Designing a nanobody against a bacterial phosphoesterase

This site on a bacterial phosphoesterase poses a problem of mixed chemistry. Its largely helical surface sets aromatic side chains among acidic and basic ones. Covering a ring shields it from water, which is usually favorable, but covering a charged or polar group carries a cost unless the binder supplies a partner. The variants below each edit the working design, meaning the best nanobody so far. All structures and effects on binding are computed, and none has been measured.

Target sequence: MKIGVLSDTHDQWEKIHKAVKIFNDQRVQLVIHCGDWVSPFTLAFYKDLRAPMKGVFGNNDGDRFNHLKYVERLGLNIQFEERTLKIHIAGRKIFVYHGDYGDVTDALVTCGRYDAVFHGHTHQKINKTFGKTLSLNPGTLMPVTDEKIRGASIAVYETKTNTAALHSLS

Starting nanobody: QVQLQESGGGLVQPGGSLRLSCAASGFTSDYLFMTWVRQAPGEGREWVSSIDIKDGTKYYADSVKGRFTIARDNVKNTLYLLMDSLKSDDTAVYYCARISLDGRRISWGQGTQVTVSS

The two are predicted to dock like this:
Amino acid sequence: MKIGVLSDTHDQWEKIHKAVKIFNDQRVQLVIHCGDWVSPFTLAFYKDLRAPMKGVFGNNDGDRFNHLKYVERLGLNIQFEERTLKIHIAGRKIFVYHGDYGDVTDALVTCGRYDAVFHGHTHQKINKTFGKTLSLNPGTLMPVTDEKIRGASIAVYETKTNTAALHSLS
Amino acid sequence: QVQLQESGGGLVQPGGSLRLSCAASGFTSDYLFMTWVRQAPGEGREWVSSIDIKDGTKYYADSVKGRFTIARDNVKNTLYLLMDSLKSDDTAVYYCARISLDGRRISWGQGTQVTVSS
Repeated sequence: MKIGVLSDTHDQWEKIHKAVKIFNDQRVQLVIHCGDWVSPFTLAFYKDLRAPMKGVFGNNDGDRFNHLKYVERLGLNIQFEERTLKIHIAGRKIFVYHGDYGDVTDALVTCGRYDAVFHGHTHQKINKTFGKTLSLNPGTLMPVTDEKIRGASIAVYETKTNTAALHSLS
Repeated sequence: QVQLQESGGGLVQPGGSLRLSCAASGFTSDYLFMTWVRQAPGEGREWVSSIDIKDGTKYYADSVKGRFTIARDNVKNTLYLLMDSLKSDDTAVYYCARISLDGRRISWGQGTQVTVSS
């Protein structure tokens, strides 16, 4: 099964709309947001997403009440978790964490308990395996010029192979 | 159909202030947000501020927090952007937009030029 993964969308509503189109075209069955949604009004731009969505809050997600308000008002299929999300799906154990403490991210990736760890925060694309565990950071939707952060991106994870592909939104 | 018309742009010195207006005319329809967006020469559109039409909740981009204020006059059906402490980086065409209740339609105005230069 395919899982869409995005993070650090930071009010980039036009790129959110592009991400939704890619996830629908890829026929993903679930979308995971690794945090830093930021402004609740941007939730409107997930309206056309066919798959259910789950996510965690990041360090810039202070207005959690209004996120829940817009989910209800717009009838969105989005569930939020405060800090961490564990998923057991299609035989895979996946841990989702925004990544605001790098030592925690490192421990999750190296502990050997998970098939994949989905994270964000750094805005840096990561698609690398440590032991059995895939460390996946889908990047950010921000228009960044830092050499380590090369434009907007999302990911599609495949449970059958425990691998992911990054998709540019530039 | 709703027509959006911006006004109040102009030339201003750094540190100055402007008030932008966005008048709506035509048929009223259900909208979720009224929004200000700006576009500098050669750049993409940048979201500036939004207001929830139903409950009046206001949202601001980090680049303008503490300097800009969004406001709405429900009687006149007019959206305002009060801009204080203007910087050269604020130079752009400012557009008013309305985002439909389902998030799928955006109605745009014509834009008003703001130029901040010494």

Residues are numbered sequentially along each chain, without an antibody numbering scheme. At the start, the binder's Phe33, Trp47, Tyr59, Ile99 and Ile106 lie against an aromatic surface formed by the target's Trp13, Phe41, Phe45 and Tyr70. Salt bridges join binder Asp52 to target Arg73, binder Asp55 to target Lys69 and Arg73, and binder Arg104 to target Asp48.

1. Q: What happens with F33W in CDR1 and D52Y in CDR2 together? A: The variant scores far below the starting design. Before the edits, Phe33 rests against the target's Phe41 and Tyr70, while Asp52 hydrogen-bonds to that tyrosine and pairs with target Arg73. Afterwards the nanobody cannot be placed reliably. The larger rings may crowd the interface, but neither edit can be blamed separately.

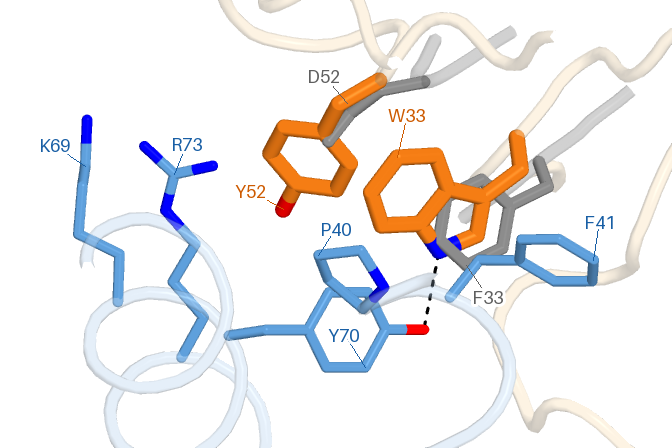
F33W and D52Y are shown with old side chains in gray, new ones in orange, and target Pro40, Phe41, Lys69, Tyr70 and Arg73 in blue. Throughout, dashed lines are the polar contacts of just the one model drawn; the discussion ignores those that don't recur across predictions.

2. Q: What does Y59F, which removes a hydroxyl from CDR2, do? A: It is predicted to improve binding and joins the working design. Tyr59 touches the target's Pro40 and Phe41 and hydrogen-bonds to its Tyr70. Phe59 keeps the ring contacts and simply lies against Tyr70. Binder Trp47 also gains target Ser39, and binder Ile99 gains target Phe41. The hydroxyl may cost more to bury than its hydrogen bond repays.

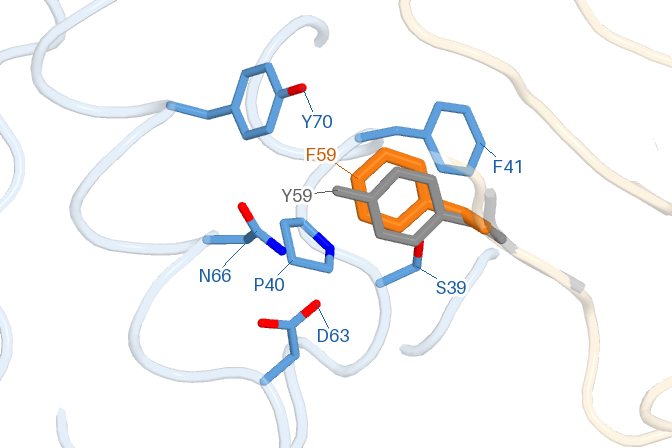
Y59F is shown with target Pro40, Phe41, Asn66 and Tyr70.

3. Q: How does I99L, which moves a side-chain branch in CDR3, fare? A: It scores about level with the working design, so Ile99 stays. Isoleucine touches the target's Phe41 and Phe45, whereas leucine keeps only Phe45. Elsewhere, binder Phe59 gains target Asn66. Neither aliphatic shape seems to have an advantage.

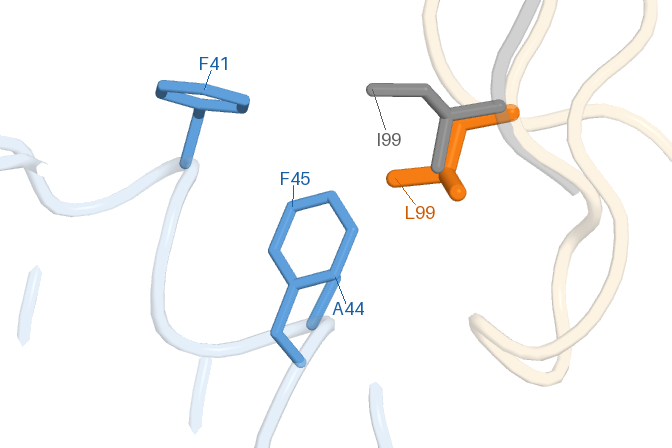
I99L is shown with target Phe41, Ala44 and Phe45.

4. Q: What follows from T57P in CDR2? A: The variant is predicted to bind more weakly and is set aside. Thr57 hydrogen-bonds to the target's Lys69, while proline only grazes target Asn66, Lys69 and Tyr70. The loss of a small polar side chain, or proline's constraint on the backbone, could be responsible.

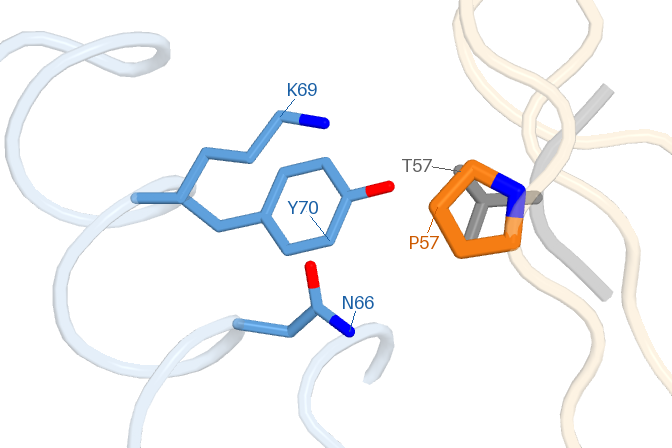
T57P is shown with target Asn66, Lys69 and Tyr70.

5. Q: What comes of pairing T35S in CDR1 with I99F in CDR3? A: The pair scores above the working design, and both edits are carried forward. Phe99 keeps isoleucine's contacts with the target's Phe41 and Phe45 and also reaches its Trp13, while binder Phe59 gains target Asn66. Thr35 has no lasting contact, and Ser35 only brushes target Phe41. A ring settling among other rings is a plausible cause, though this variant alone cannot separate the edits.

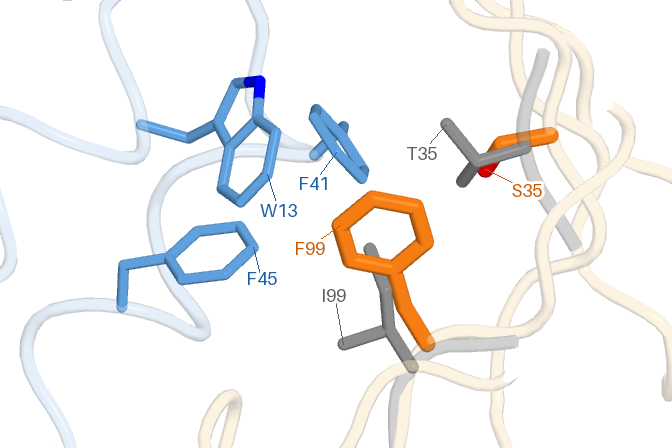
T35S and I99F are shown with target Trp13, Phe41 and Phe45.

6. Q: How do D102V and R104Y, which remove opposite charges from CDR3, fare? A: Predicted binding is about unchanged, and neither is kept. Asp102 skims the target's Ala44 and Lys47, while valine makes no persistent contact. Tyr104 gives up arginine's salt bridge to target Asp48 and lies against target His17 and Phe45. The new contacts may offset the old, or both sets may matter little.

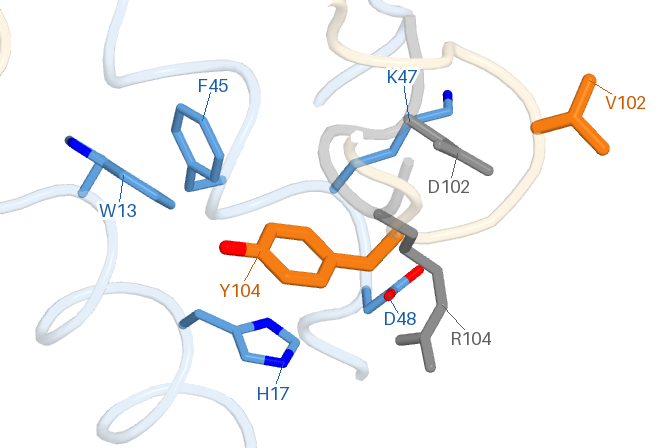
D102V and R104Y are shown with target His17, Phe45, Lys47 and Asp48.

7. Q: What does F99Y, which adds a hydroxyl in CDR3, do? A: It is predicted to impair binding, so Phe99 stays. Tyrosine still meets the target's Phe41 and Phe45 but loses its Trp13. The polar tip probably suits this aromatic cluster poorly and shifts the ring.

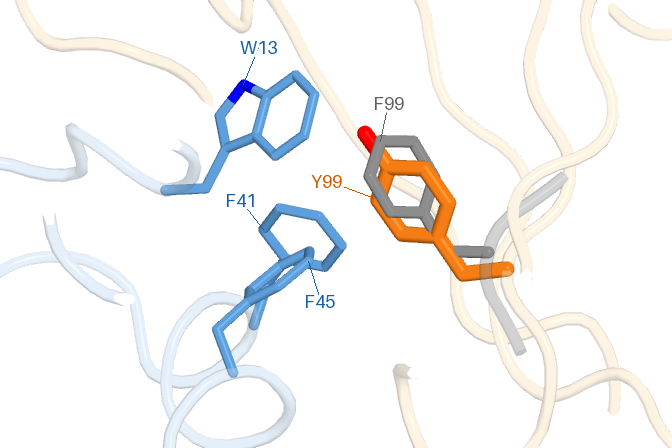
F99Y is shown with target Trp13, Phe41 and Phe45.

8. Q: What happens when F59Y returns tyrosine to CDR2 in the current background? A: The variant scores far below the working design. Phe59 now touches the target's Pro40, Asn66 and Tyr70, whereas Tyr59 touches Pro40 and Phe41 without its earlier hydrogen bond. The binder's Trp47, Thr57 and Phe99 lose their links to target Ser39, Lys69 and Phe41, respectively, and binder Lys54 comes near the like charge of target Arg73. Accommodating the hydroxyl appears to disturb the wider interface.

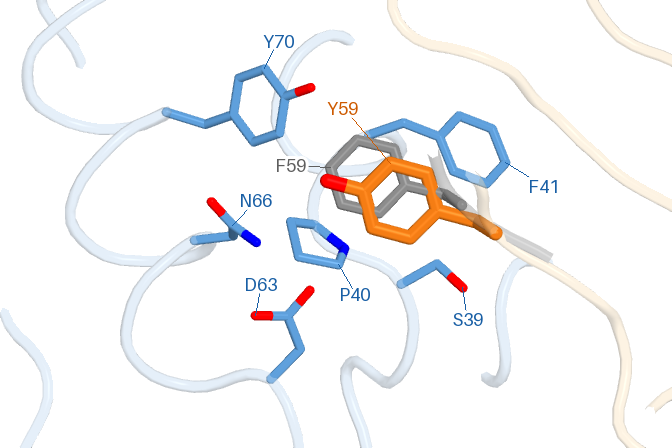
F59Y is shown with target Pro40, Phe41, Asn66 and Tyr70.

9. Q: How does F33S, a change to a small polar residue in CDR1, fare? A: The variant is predicted to bind far more weakly, and Phe33 stays. The ring lies against the target's Phe41 and Tyr70, but serine holds on to neither. Binder Ser50 loses target Phe41 and binder Arg104 loses its packing against target Asp48, although binder Val37 gains target Trp13. Leaving the target's rings less covered is the likely cost.

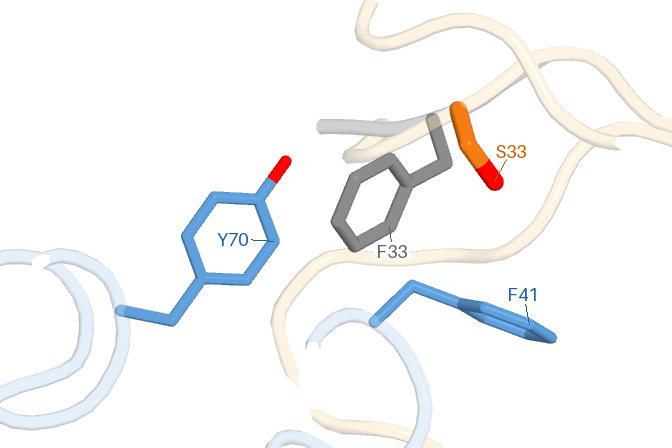
F33S is shown with target Phe41 and Tyr70.

10. Q: What is the effect of S29F, which adds a ring to CDR1? A: It scores about the same as the working design and is not kept. Neither serine nor phenylalanine makes lasting contact with the target, so the added nonpolar surface apparently has nothing to cover.

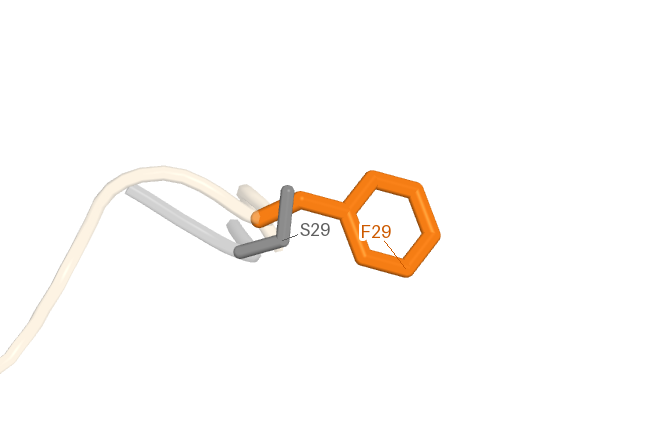
S29F is shown with no target residue close enough to be drawn.

11. Q: What does F99I in CDR3 do with the binder's Ser35 left in place? A: It scores below the working design, so Phe99 stays. Isoleucine touches the same target residues, Trp13, Phe41 and Phe45, and the binder's Val37 and Ile106 gain target Trp13 and Phe45, respectively. The contacts therefore do not explain the drop, though a flat ring may fit this cluster more closely. This variant isolates position 99 and supports a contribution from I99F in variant 5.

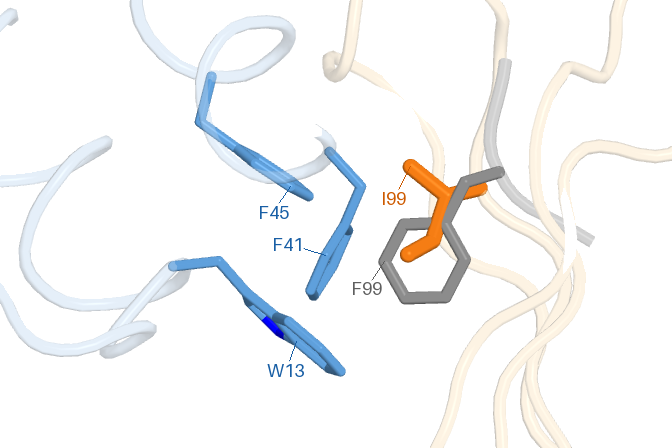
F99I is shown with target Trp13, Phe41 and Phe45.

12. Q: What follows from D55K, a charge reversal in CDR2? A: Predicted binding hardly moves, and Asp55 stays. Its salt bridges to the target's Lys69 and Arg73 give way to a lysine lying against Arg73 despite their like charges. The binder's Val37 and Trp47 gain target Trp13, while its Leu32, Thr57 and Ile106 lose their links to target Tyr70, Lys69 and Trp13, respectively. Water may screen these charges enough that they contribute little.

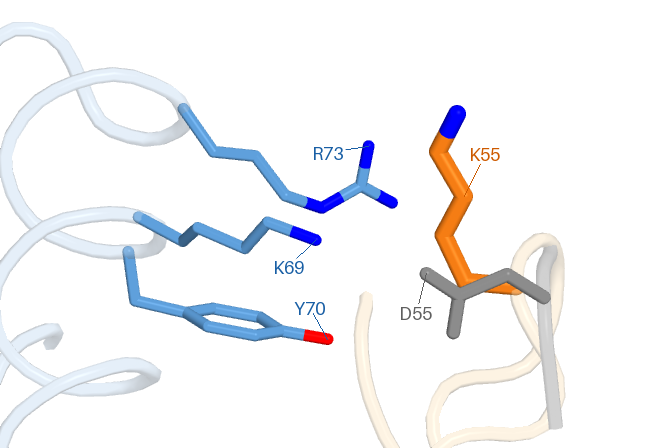
D55K is shown with target Lys69, Tyr70 and Arg73.

13. Q: How does R104Q, which removes a positive charge from CDR3, fare? A: It scores roughly level with the working design and is not adopted. Glutamine still touches the target's Asp48 but cannot form arginine's salt bridge. Together with variant 6, this suggests that the bridge is dispensable.

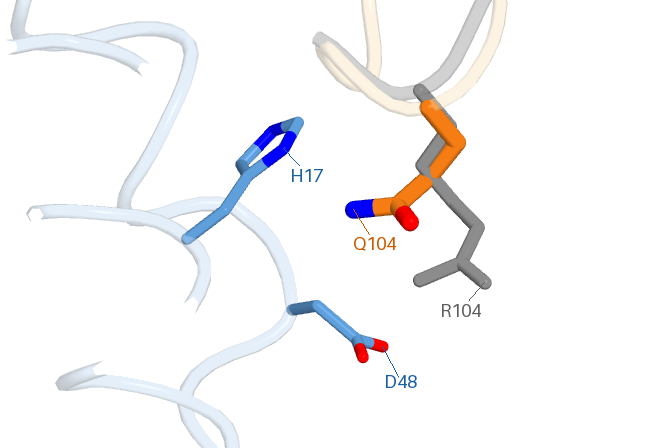
R104Q is shown with target His17 and Asp48.

14. Q: What happens when F59V puts a smaller nonpolar residue in CDR2? A: The edit is predicted to impair binding and is dropped. Valine keeps the target's Pro40 but loses its Asn66 and Tyr70. Elsewhere, binder Ser50 and Arg104 lose packing against target Phe41 and Asp48, respectively, and binder Val37 gains target Trp13. Position 59 seems to need reach as well as nonpolar character.

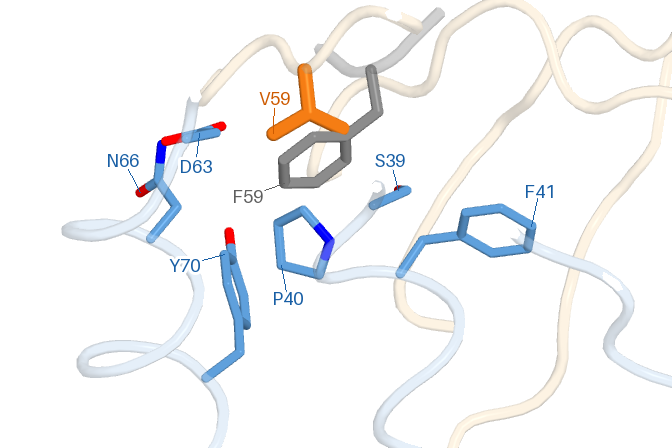
F59V is shown with target Pro40, Phe41, Asn66 and Tyr70.

15. Q: What does G103L, which adds a side chain in CDR3, do? A: The variant is predicted to bind more weakly, so Gly103 stays. Glycine's backbone hydrogen bond to the target's His17 is replaced by leucine's contacts with target Ala44 and Phe45. Binder Leu32 and Arg104 also lose packing against target Tyr70 and Asp48, respectively. The loop may depend on a conformation that glycine adopts more easily.

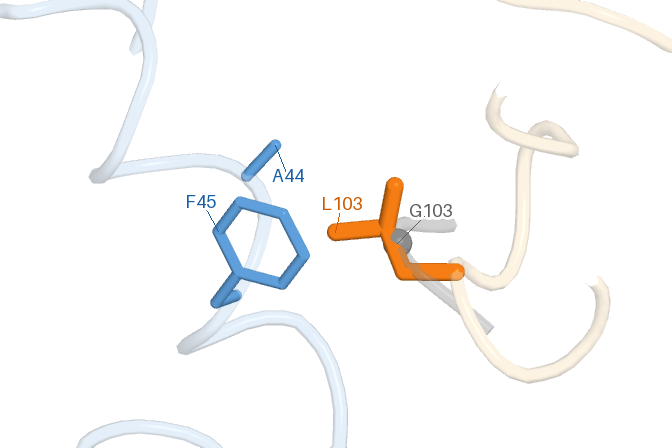
G103L is shown with target Ala44 and Phe45.

16. Q: What does S100G, which removes a side chain in CDR3, do? A: The variant is predicted to bind more tightly and becomes the working design. Neither residue has a lasting target contact, and binder Ser50 loses target Phe41, so the contacts do not account for the gain. Glycine may let the loop settle more easily next to the binder's Phe99.

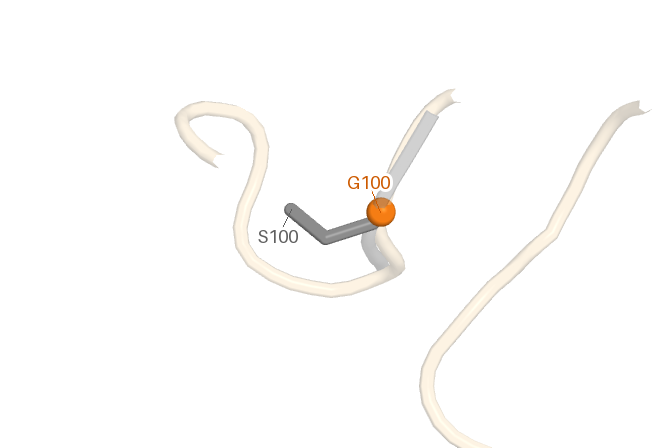
S100G is shown with no target residue close enough to be drawn.

17. Q: How does T57F, which adds a ring to CDR2, fare? A: It scores below the working design and is set aside. Threonine's hydrogen bond to the target's Lys69 disappears, and Phe57 touches target Asn66, which binder Phe59 then loses. The new ring appears to compete with its neighbor for the same surface.

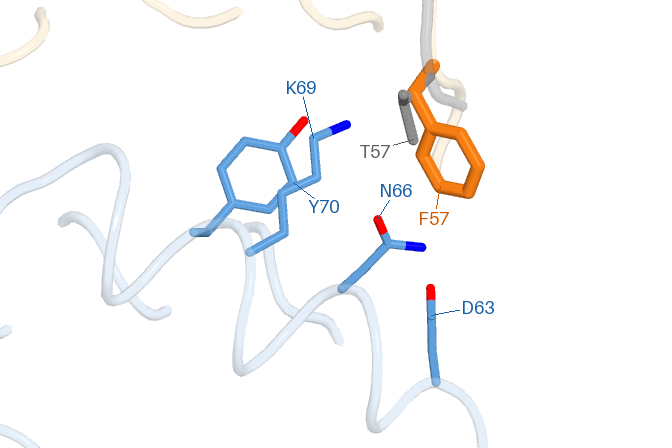
T57F is shown with target Asp63, Asn66, Lys69 and Tyr70.

18. Q: What follows when F59E puts an acidic residue in CDR2? A: The variant is predicted to bind far more weakly, and Phe59 stays. Glutamate touches the target's Pro40 and hydrogen-bonds to its Asn66, but loses target Tyr70 and sits near the negative charge of target Asp63. Binder Ile106 gains target Phe45. Charge repulsion and the missing ring probably outweigh these new contacts.

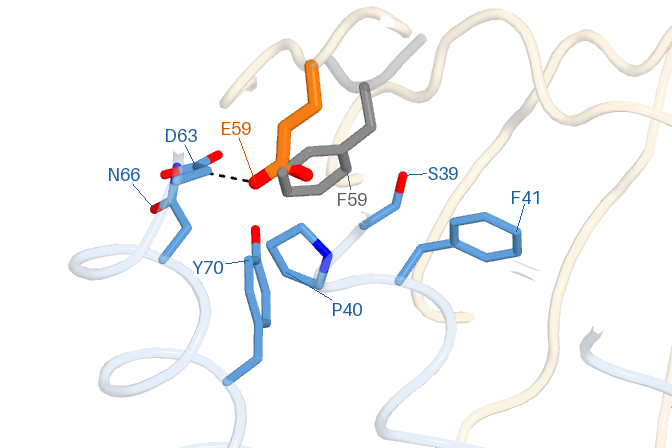
F59E is shown with target Pro40, Asp63, Asn66 and Tyr70.

The best design overall is variant 16, which carries T35S, Y59F, I99F and S100G. It scores far above the starting design, and its interface is predicted with confidence.

Final nanobody: QVQLQESGGGLVQPGGSLRLSCAASGFTSDYLFMSWVRQAPGEGREWVSSIDIKDGTKFYADSVKGRFTIARDNVKNTLYLLMDSLKSDDTAVYYCARFGLDGRRISWGQGTQVTVSS

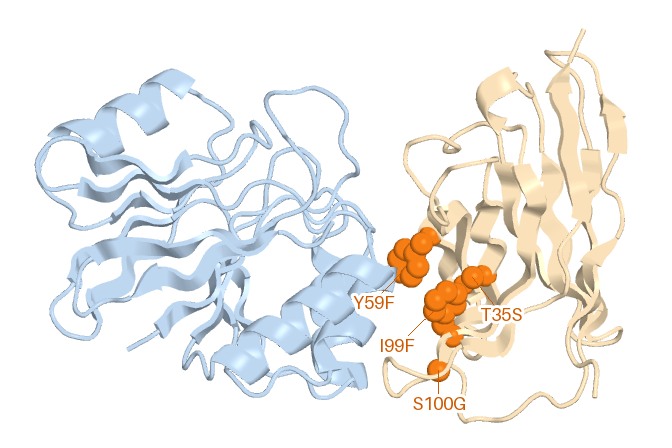
The whole final complex is shown with the target in pale blue, the binder in pale orange, and side chains that differ from the start as orange spheres.

What does this target want from a binder? The predictions favor phenylalanine at binder positions 33, 59 and 99. Phe33 covers the target's Phe41 and Tyr70, Phe59 meets its Pro40, Asn66 and Tyr70, and Phe99 lies among its Trp13, Phe41 and Phe45. The binder's framework Trp47 also covers this surface, although no variant tests it.

Around these rings, the predictions favor small binder residues: a polar threonine at 57 and glycine at 100 and 103. Ser35 is carried along with no separate evidence of benefit. The salt bridges of binder Asp55 and Arg104 can each be lost with little predicted effect, while Asp52 is never edited alone.

The changes to avoid, according to the predictions, are a ring hydroxyl at binder position 59 or 99, a smaller side chain in place of any of these phenylalanines, and an acid at 59 near the target's Asp63. They also disfavor proline or phenylalanine at 57, leucine at 103, and enlarging positions 33 and 52 together.